Researcher: The target is the antibiotic biosynthesis monooxygenase from Rhodobacterales: MKYDADPASIVCLSGELLCSCTDDVAVIKDSLPEHIRLTLDEPGCLSFKVWQTDDALVWRVEESFISSLAFSHHLQRTRASAWWAATEAIPRNYRITGLETSE

The starting nanobody, numbered sequentially, is: QVQLVESGGGLVQAGGSLRLSCGASGTLSEFWIVGWYRQASGKQRELVASIKDKGTTIYADSVKGRFTISRDNAKNTVYLQMNSLKPEDTAVYYCKAQYQTADSPADYWGQGTQVTVSS

Backbone model:
């Protein structure tokens, strides 16, 4: 257990959204602009990048947030968003660092 | 494409102040997030402060109350006012500007400016 008053750890997420068909790509293209806008407006968002790779079905995701709390707020907003409703079935392969109490 | 140029670094005694400037060759008002990062010798680059296009600021805990980030879109410049400087603030300070659309993201980094705080 860490109980020192350490500064908040930056949380980084990287990974991919893995479309199975061009319909998935179209859904992402339709829904992503609003999701980007809302995420970049979140007070604790330090960076947020989502883009289509050279493989048209693969989208890269790279995000960072000032703290675990900021990341938790991002997850809550995302799960309640039109973005999530439209894209939740598209598989994600994410790696996360900097979460509270990580070793 | 955008070019960022930092200035205002130098040598200062502990307790002193410096003001860093980050000037852009393009229009800074188009960037969602502009920030200052620093890298001390032998360490990882770390966030110092960032400011969003709407003015919301984020500060690293180690600099809160001592540093102030501000943004002047008319002058295409972001500033970092550094007060009550400590030897541990010694680092190369980098400006970073971010732009994100659904089509492509872009990050731009300056080349850095050295800040040295002597005891």
């Amino acid at each position: 257990m860490k109980y020192d008053a350490d500064p908040a750890s930056i949380v980084c997420l990287s990974g991919e959204l893995l479309c199975s068909c061009t319909d998935d790509v179209a859904v992402i293209k339709d829904s992503l602009p609003e999701h980007i806008r809302l995420t970049l407006d979140e007070p604790g968002c330090l960076s947020f990048k989502v883009w289509q790779t050279d493989d048209a079905l693969v989208w890269r995701v790279e995000e960072s947030f000032i703290s675990s709390l900021a990341f938790s707020h991002h997850l809550q907003r995302t799960r309640a968003s039109a973005w999530w409703a439209a894209t939740e079935a598209i598989p994600r392969n994410y790696r996360i660092t900097g979460l509270e109490t990580s070793e | 494409q955008v070019q960022l140029v930092e200035s205002g670094g130098g040598l200062v005694q502990a307790g002193g102040s410096l003001r860093l400037s980050c000037g852009a060759s393009g229009t800074l008002s188009e960037f969602w997030i502009v920030g200052w990062y620093r890298q001390a010798s032998g360490k990882q680059r770390e966030l110092v402060a960032s400011i969003k296009d709407k003015g919301t600021t984020i500060y690293a805990d180690s600099v809160k109350g001592r540093f102030t980030i501000s943004r002047d879109n008319a002058k295409n410049t972001v500033y970092l006012q550094m007060n009550s400087l400590k030897p541990e603030d010694t680092a190369v300070y980098y400006c970073k500007a971010q732009y994100q659309t659904a089509d492509s993201p872009a990050d731009y980094w300056g080349q850095g400016t050295q800040v040295t705080v002597s005891s």

Modeller: All structures here are modelled rather than measured, so every effect on binding is a prediction.

Researcher: The first trial is A102L/P105F, in the binder's CDR3. How does it fare?

Modeller: It ranks worse. A102 only grazes the target's L32, I36, V50 and W59, while P105 rests against its K49 and W51. With two bulkier side chains, no reliable pose emerges. Crowding is plausible, but either replacement could be responsible.

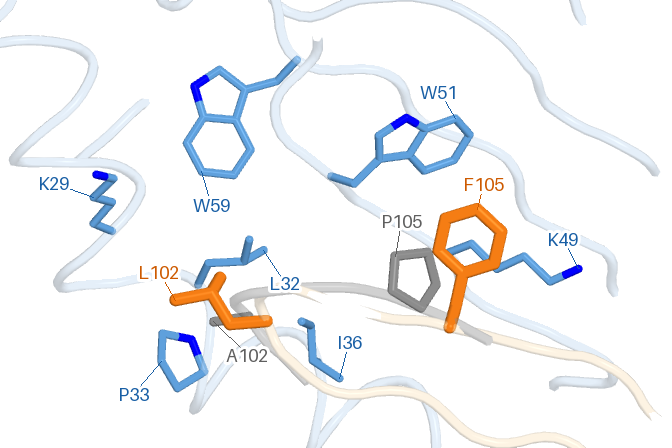
A102L/P105F near target I36, K49 and W51, with old side chains gray, new ones orange and target residues blue. The close-ups each come from a single predicted structure, whose polar contacts are dashed; only those that persist from model to model count as bonds in the text.

Researcher: What about Q98E/D107E, also in CDR3?

Modeller: Predicted affinity increases, and this becomes the baseline. Q98 lay against the target's S47 and hydrogen-bonded to its L46 backbone. E98 instead bonds to S47 and the F48 backbone, while E107 keeps the salt bridge to target K49. Acidic groups should suit a strand bearing a hydroxyl and a lysine, though the two replacements share the credit.

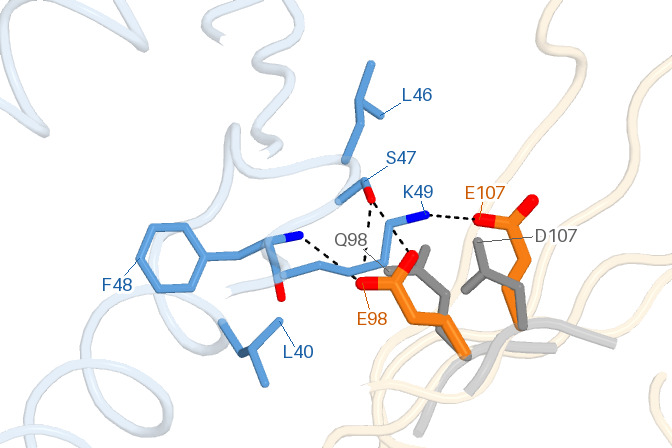
Q98E/D107E with target S47, F48 and K49.

Researcher: And Y59E, in CDR2?

Modeller: The calculation disfavors it. Y59 makes a backbone hydrogen bond with the target's A5. E59 keeps that and adds one to Y3, but binder I58 loses target P43 and binder D61 loses target D4. The extra bond apparently does not make up for those losses or the missing ring.

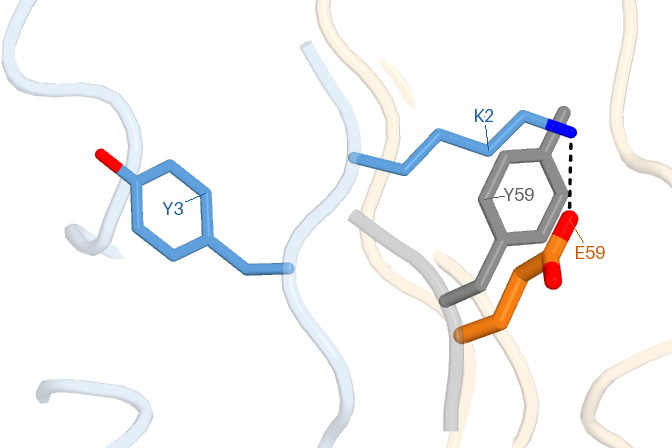
Y59E beside target K2 and Y3.

Researcher: What does T57N do in the same loop?

Modeller: It is predicted to diminish binding. T57 only brushes the target's K2, and N57 finds no stable partner. The salt bridge from binder K54 to target D41 also disappears, so the cost may be indirect.

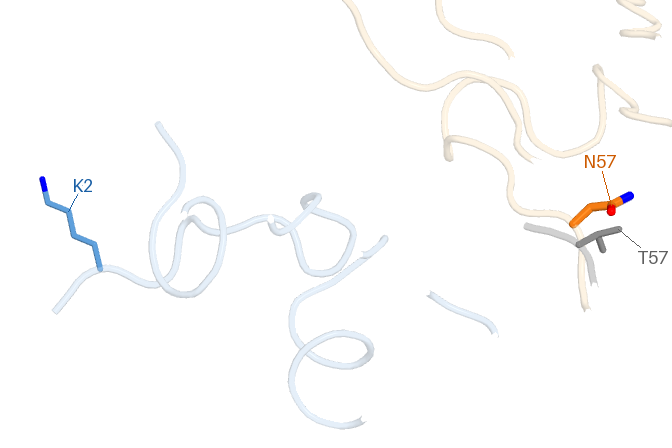
T57N near target K2.

Researcher: How about I33Y in CDR1 together with I58Q in CDR2?

Modeller: Predicted affinity is far lower, and the model cannot place the binder with confidence. In the baseline, I33 touches the target's L40, and I58 nestles among its P43, G44, L46 and I66. A polar amide seems a poor match for that largely nonpolar patch, although this pair does not isolate it.

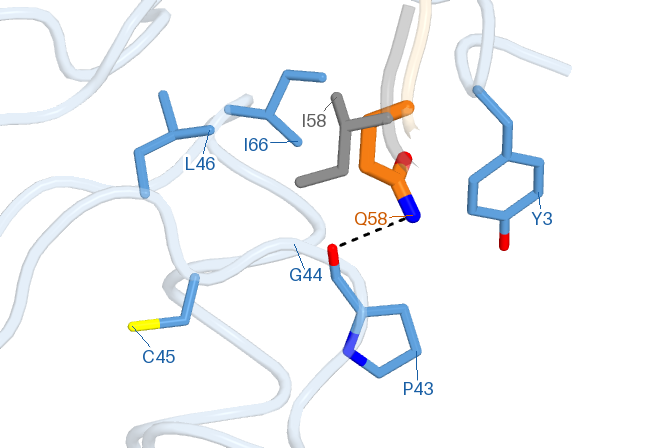
I58Q among target P43, G44, L46 and I66.

Researcher: What happens with Y59W/E98N?

Modeller: It ranks far worse, with no dependable pose. Tryptophan could in principle keep Y59's backbone bond to target A5. Asparagine is shorter than glutamate and uncharged, so it may fail to reproduce E98's bonds to target S47 and F48.

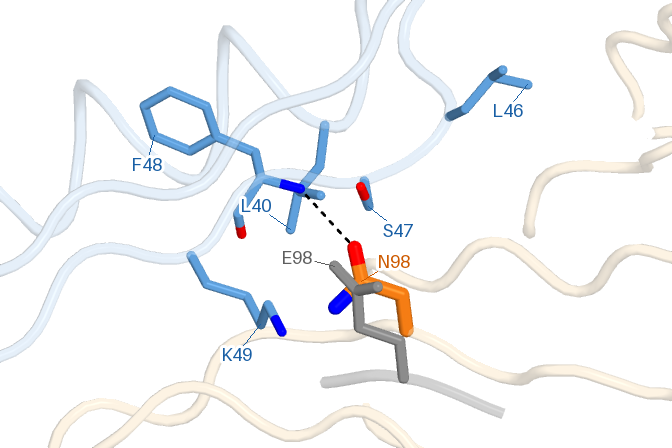
E98N with target S47, F48 and K49.

Researcher: And K54E/E98L?

Modeller: Predicted affinity decreases sharply, and the binder's placement becomes uncertain. K54, in CDR2, sits near the target's R37 but forms a salt bridge with its D41, which glutamate would repel. Leucine at 98 has no side-chain group for hydrogen bonding. Either change could hurt.

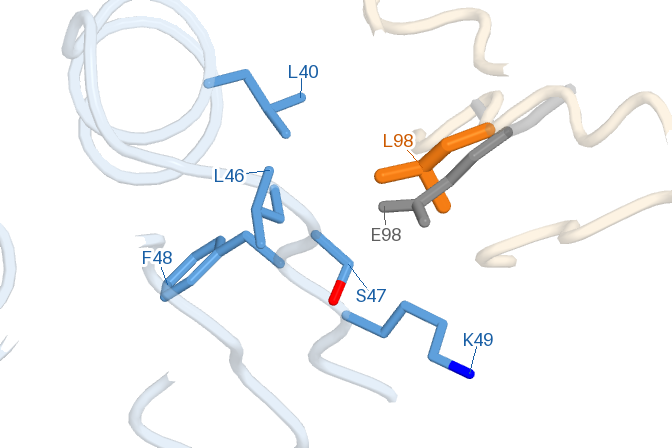
E98L with target S47, F48 and K49.

Researcher: CDR2's D53 lies close to the target's D41, a like charge. What does D53Q give?

Modeller: Lower predicted affinity. The repulsion goes, but Q53 makes no lasting contact. Binder K52 gains target P43, while binder D61 loses target D4. These changes offer no clear explanation.

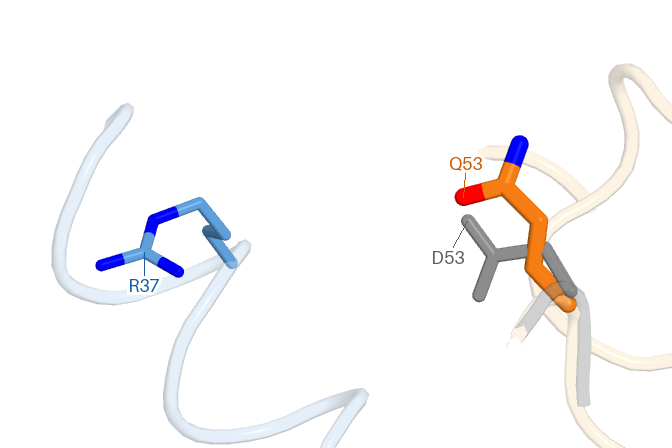
D53Q near target R37.

Researcher: What about E98R alone?

Modeller: The calculation strongly disfavors it and yields no trustworthy pose. This isolates position 98. Arginine probably cannot take over glutamate's hydrogen bonds to target S47 and F48, and it brings bulk and positive charge near target K49.

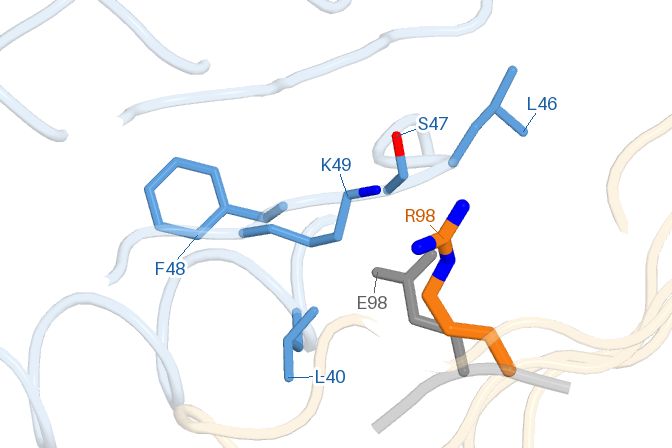
E98R with target S47, F48 and K49.

Researcher: And I33Y by itself?

Modeller: Predicted affinity is essentially unchanged, so the baseline stays. Position 33 trades the target's L40 for L46. Binder W32 gains target L46 and S47, while binder I58 loses P43 and G44. Since tyrosine is tolerated, the earlier I33Y/I58Q result points to I58Q or to the combination.

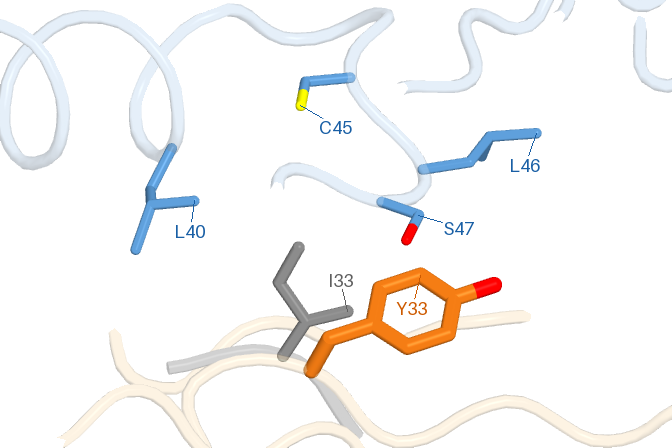
I33Y with target L40, L46 and S47.

Researcher: How does S50T/K52R do, in CDR2?

Modeller: It ranks worse. Serine and threonine alike only skim the target's L46. K52 hydrogen-bonds to the backbone of target L40, E42 and C45. R52 keeps the first two and leans on D41 but misses C45, and binder W32 loses L40. Lysine's compact tip may fit this cluster of carbonyls better.

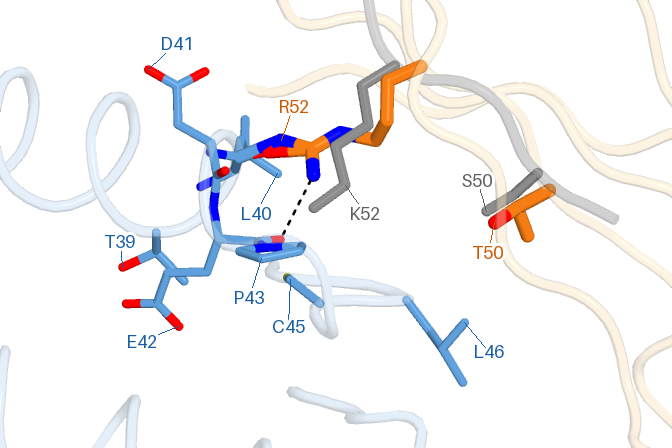
S50T/K52R with target L40, D41, E42, C45 and L46.

Researcher: What about I58P/Y59F?

Modeller: It is predicted to diminish binding greatly, leaving no convincing pose. Phenylalanine merely drops a hydroxyl from a residue that binds target A5 through its backbone. Proline is the likelier cause, as it could distort the strand and give up I58's packing around target L46 and I66.

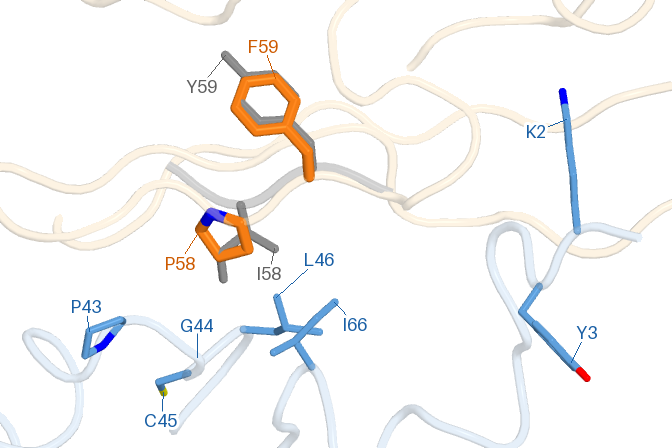
I58P/Y59F with target Y3, P43, L46 and I66.

Researcher: And I33P/D53N?

Modeller: This ranks far worse, and the pose is unresolved. Proline could reshape CDR1 where I33 meets the target's L40. Asparagine removes a like charge near target D41, but neutralizing position 53 did not help with glutamine either.

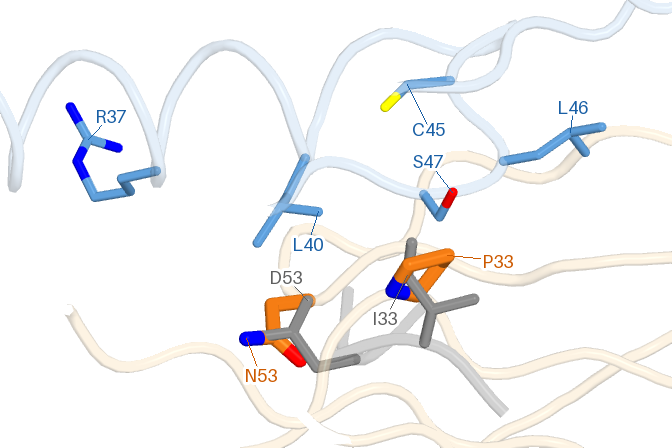
I33P/D53N with target R37, L40 and L46.

Researcher: What does S104R do in CDR3?

Modeller: It is predicted to boost binding greatly and becomes the baseline. S104 hardly reaches the target's W51, and R104 has no persistent target contact. The pose shifts, however. Binder W32 gains target C45, L46 and S47, binder I33 leaves L40, and binder D53 no longer sits close to D41. The benefit looks indirect, and the contacts do not show how arginine produces it.

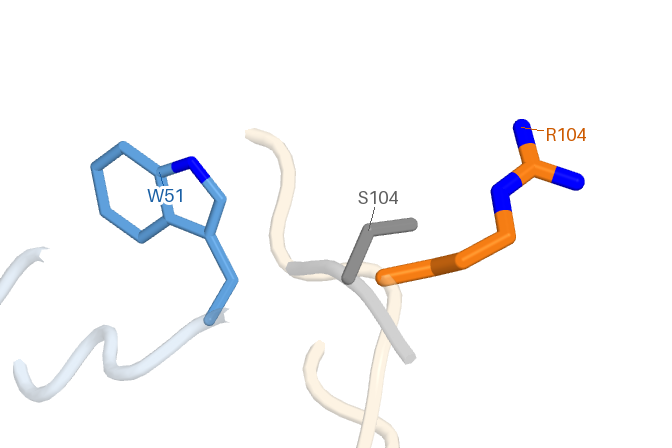
S104R near target W51.

Researcher: From there, what about K52R/E98D?

Modeller: Predicted affinity drops steeply, with no reliable placement. K52 now bonds to the backbone of target L40 and E42, and E98 packs against K49 besides bonding to S47 and F48. Aspartate keeps the charge but may lack the reach, and arginine may fit the backbone site less well.

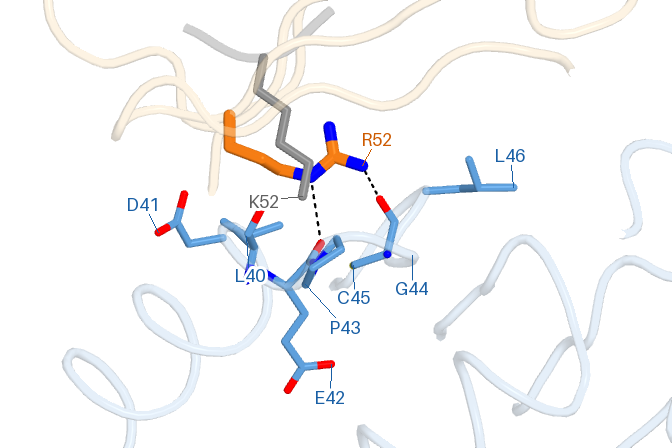
K52R with target L40, E42 and C45.

Researcher: And I33R/P105Y?

Modeller: It is heavily disfavored, and the model settles on no clear pose. Arginine puts a charge where I33 now meets the target's nonpolar L46. Tyrosine puts a large ring where P105 meets target K49 and W51. This echoes the pair containing P105F, though neither ring appears alone.

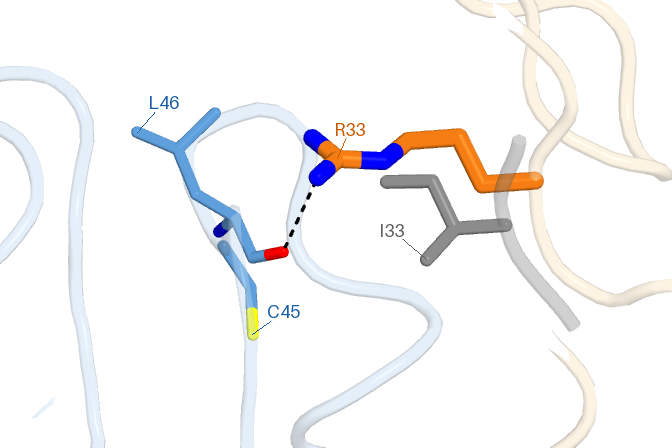
I33R beside target C45 and L46.

Researcher: How does Y59R/E98Q fare?

Modeller: It ranks far worse. Y59 has no steady contact in this baseline, whereas R59 makes backbone bonds with target Y3 and A5 and a salt bridge with D4. But Q98 only rests on S47, losing E98's hydrogen bonds and K49 contact. The pose shifts, and binder W32 leaves target C45, L46 and S47. Those central losses seem to outweigh the new bonds.

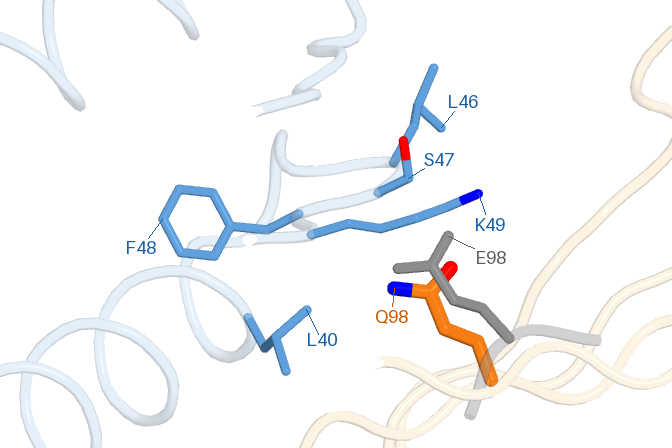
E98Q with target S47, F48 and K49.

Researcher: What about Y59W/P105V?

Modeller: Predicted affinity is higher, and both replacements are kept. W59 lies against the target's K2 and makes backbone bonds with Y3 and A5. Binder T56 gains target Y3 and binder T57 bonds to M1, though binder Q100 loses L40. V105 preserves proline's packing on K49 and W51. E59 and R59 made the same backbone bonds in designs that ranked worse, so the ring's packing may matter, but valine could also contribute.

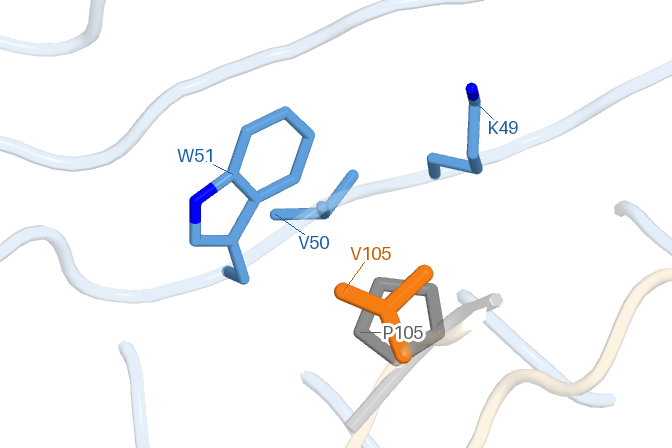
P105V with target K49, V50 and W51.

Researcher: Which design is best overall?

Modeller: That one, carrying Y59W/Q98E/S104R/P105V/D107E. It ranks far better than the start, and its interface is predicted with confidence: QVQLVESGGGLVQAGGSLRLSCGASGTLSEFWIVGWYRQASGKQRELVASIKDKGTTIWADSVKGRFTISRDNAKNTVYLQMNSLKPEDTAVYYCKAEYQTADRVAEYWGQGTQVTVSS

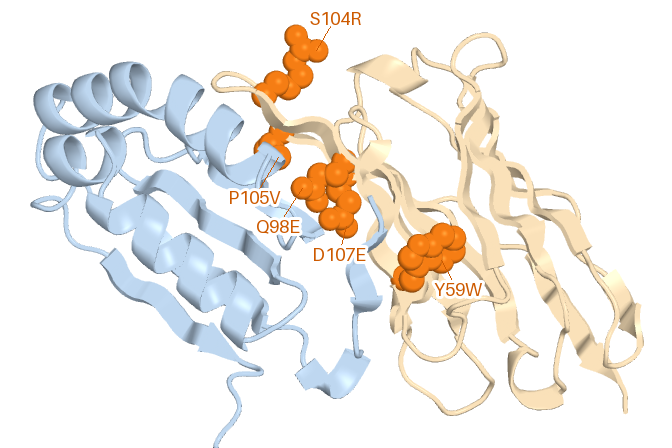
The final complex, with the target pale blue, the binder pale orange and side chains that differ from the start as orange spheres.

Researcher: What does this target want from a binder?

Modeller: Along the target's L46 to W51 strand, the predictions favor glutamate at binder position 98 for hydrogen bonds to S47 and F48, an acid at 107 for K49, Q100 bonding to the V50 backbone, and a compact nonpolar residue at 105. They favor hydrophobic binder residues at 32, 33 and 58 over the target's L40, L46 and I66, with lysines at 52 and 54 for the nearby backbone carbonyls and D41. Binder T57 and W59 pair backbone to backbone with the target's N-terminus, and R104 appears to help indirectly.

The predictions argue against replacing the binder's E98 or T57, or neutralizing its D53. With less certainty, since these come in pairs, they also disfavor large rings at 105, arginine at 52, an acid at 54, proline at 33 or 58, and arginine at 33 or glutamine at 58 against the nonpolar patch.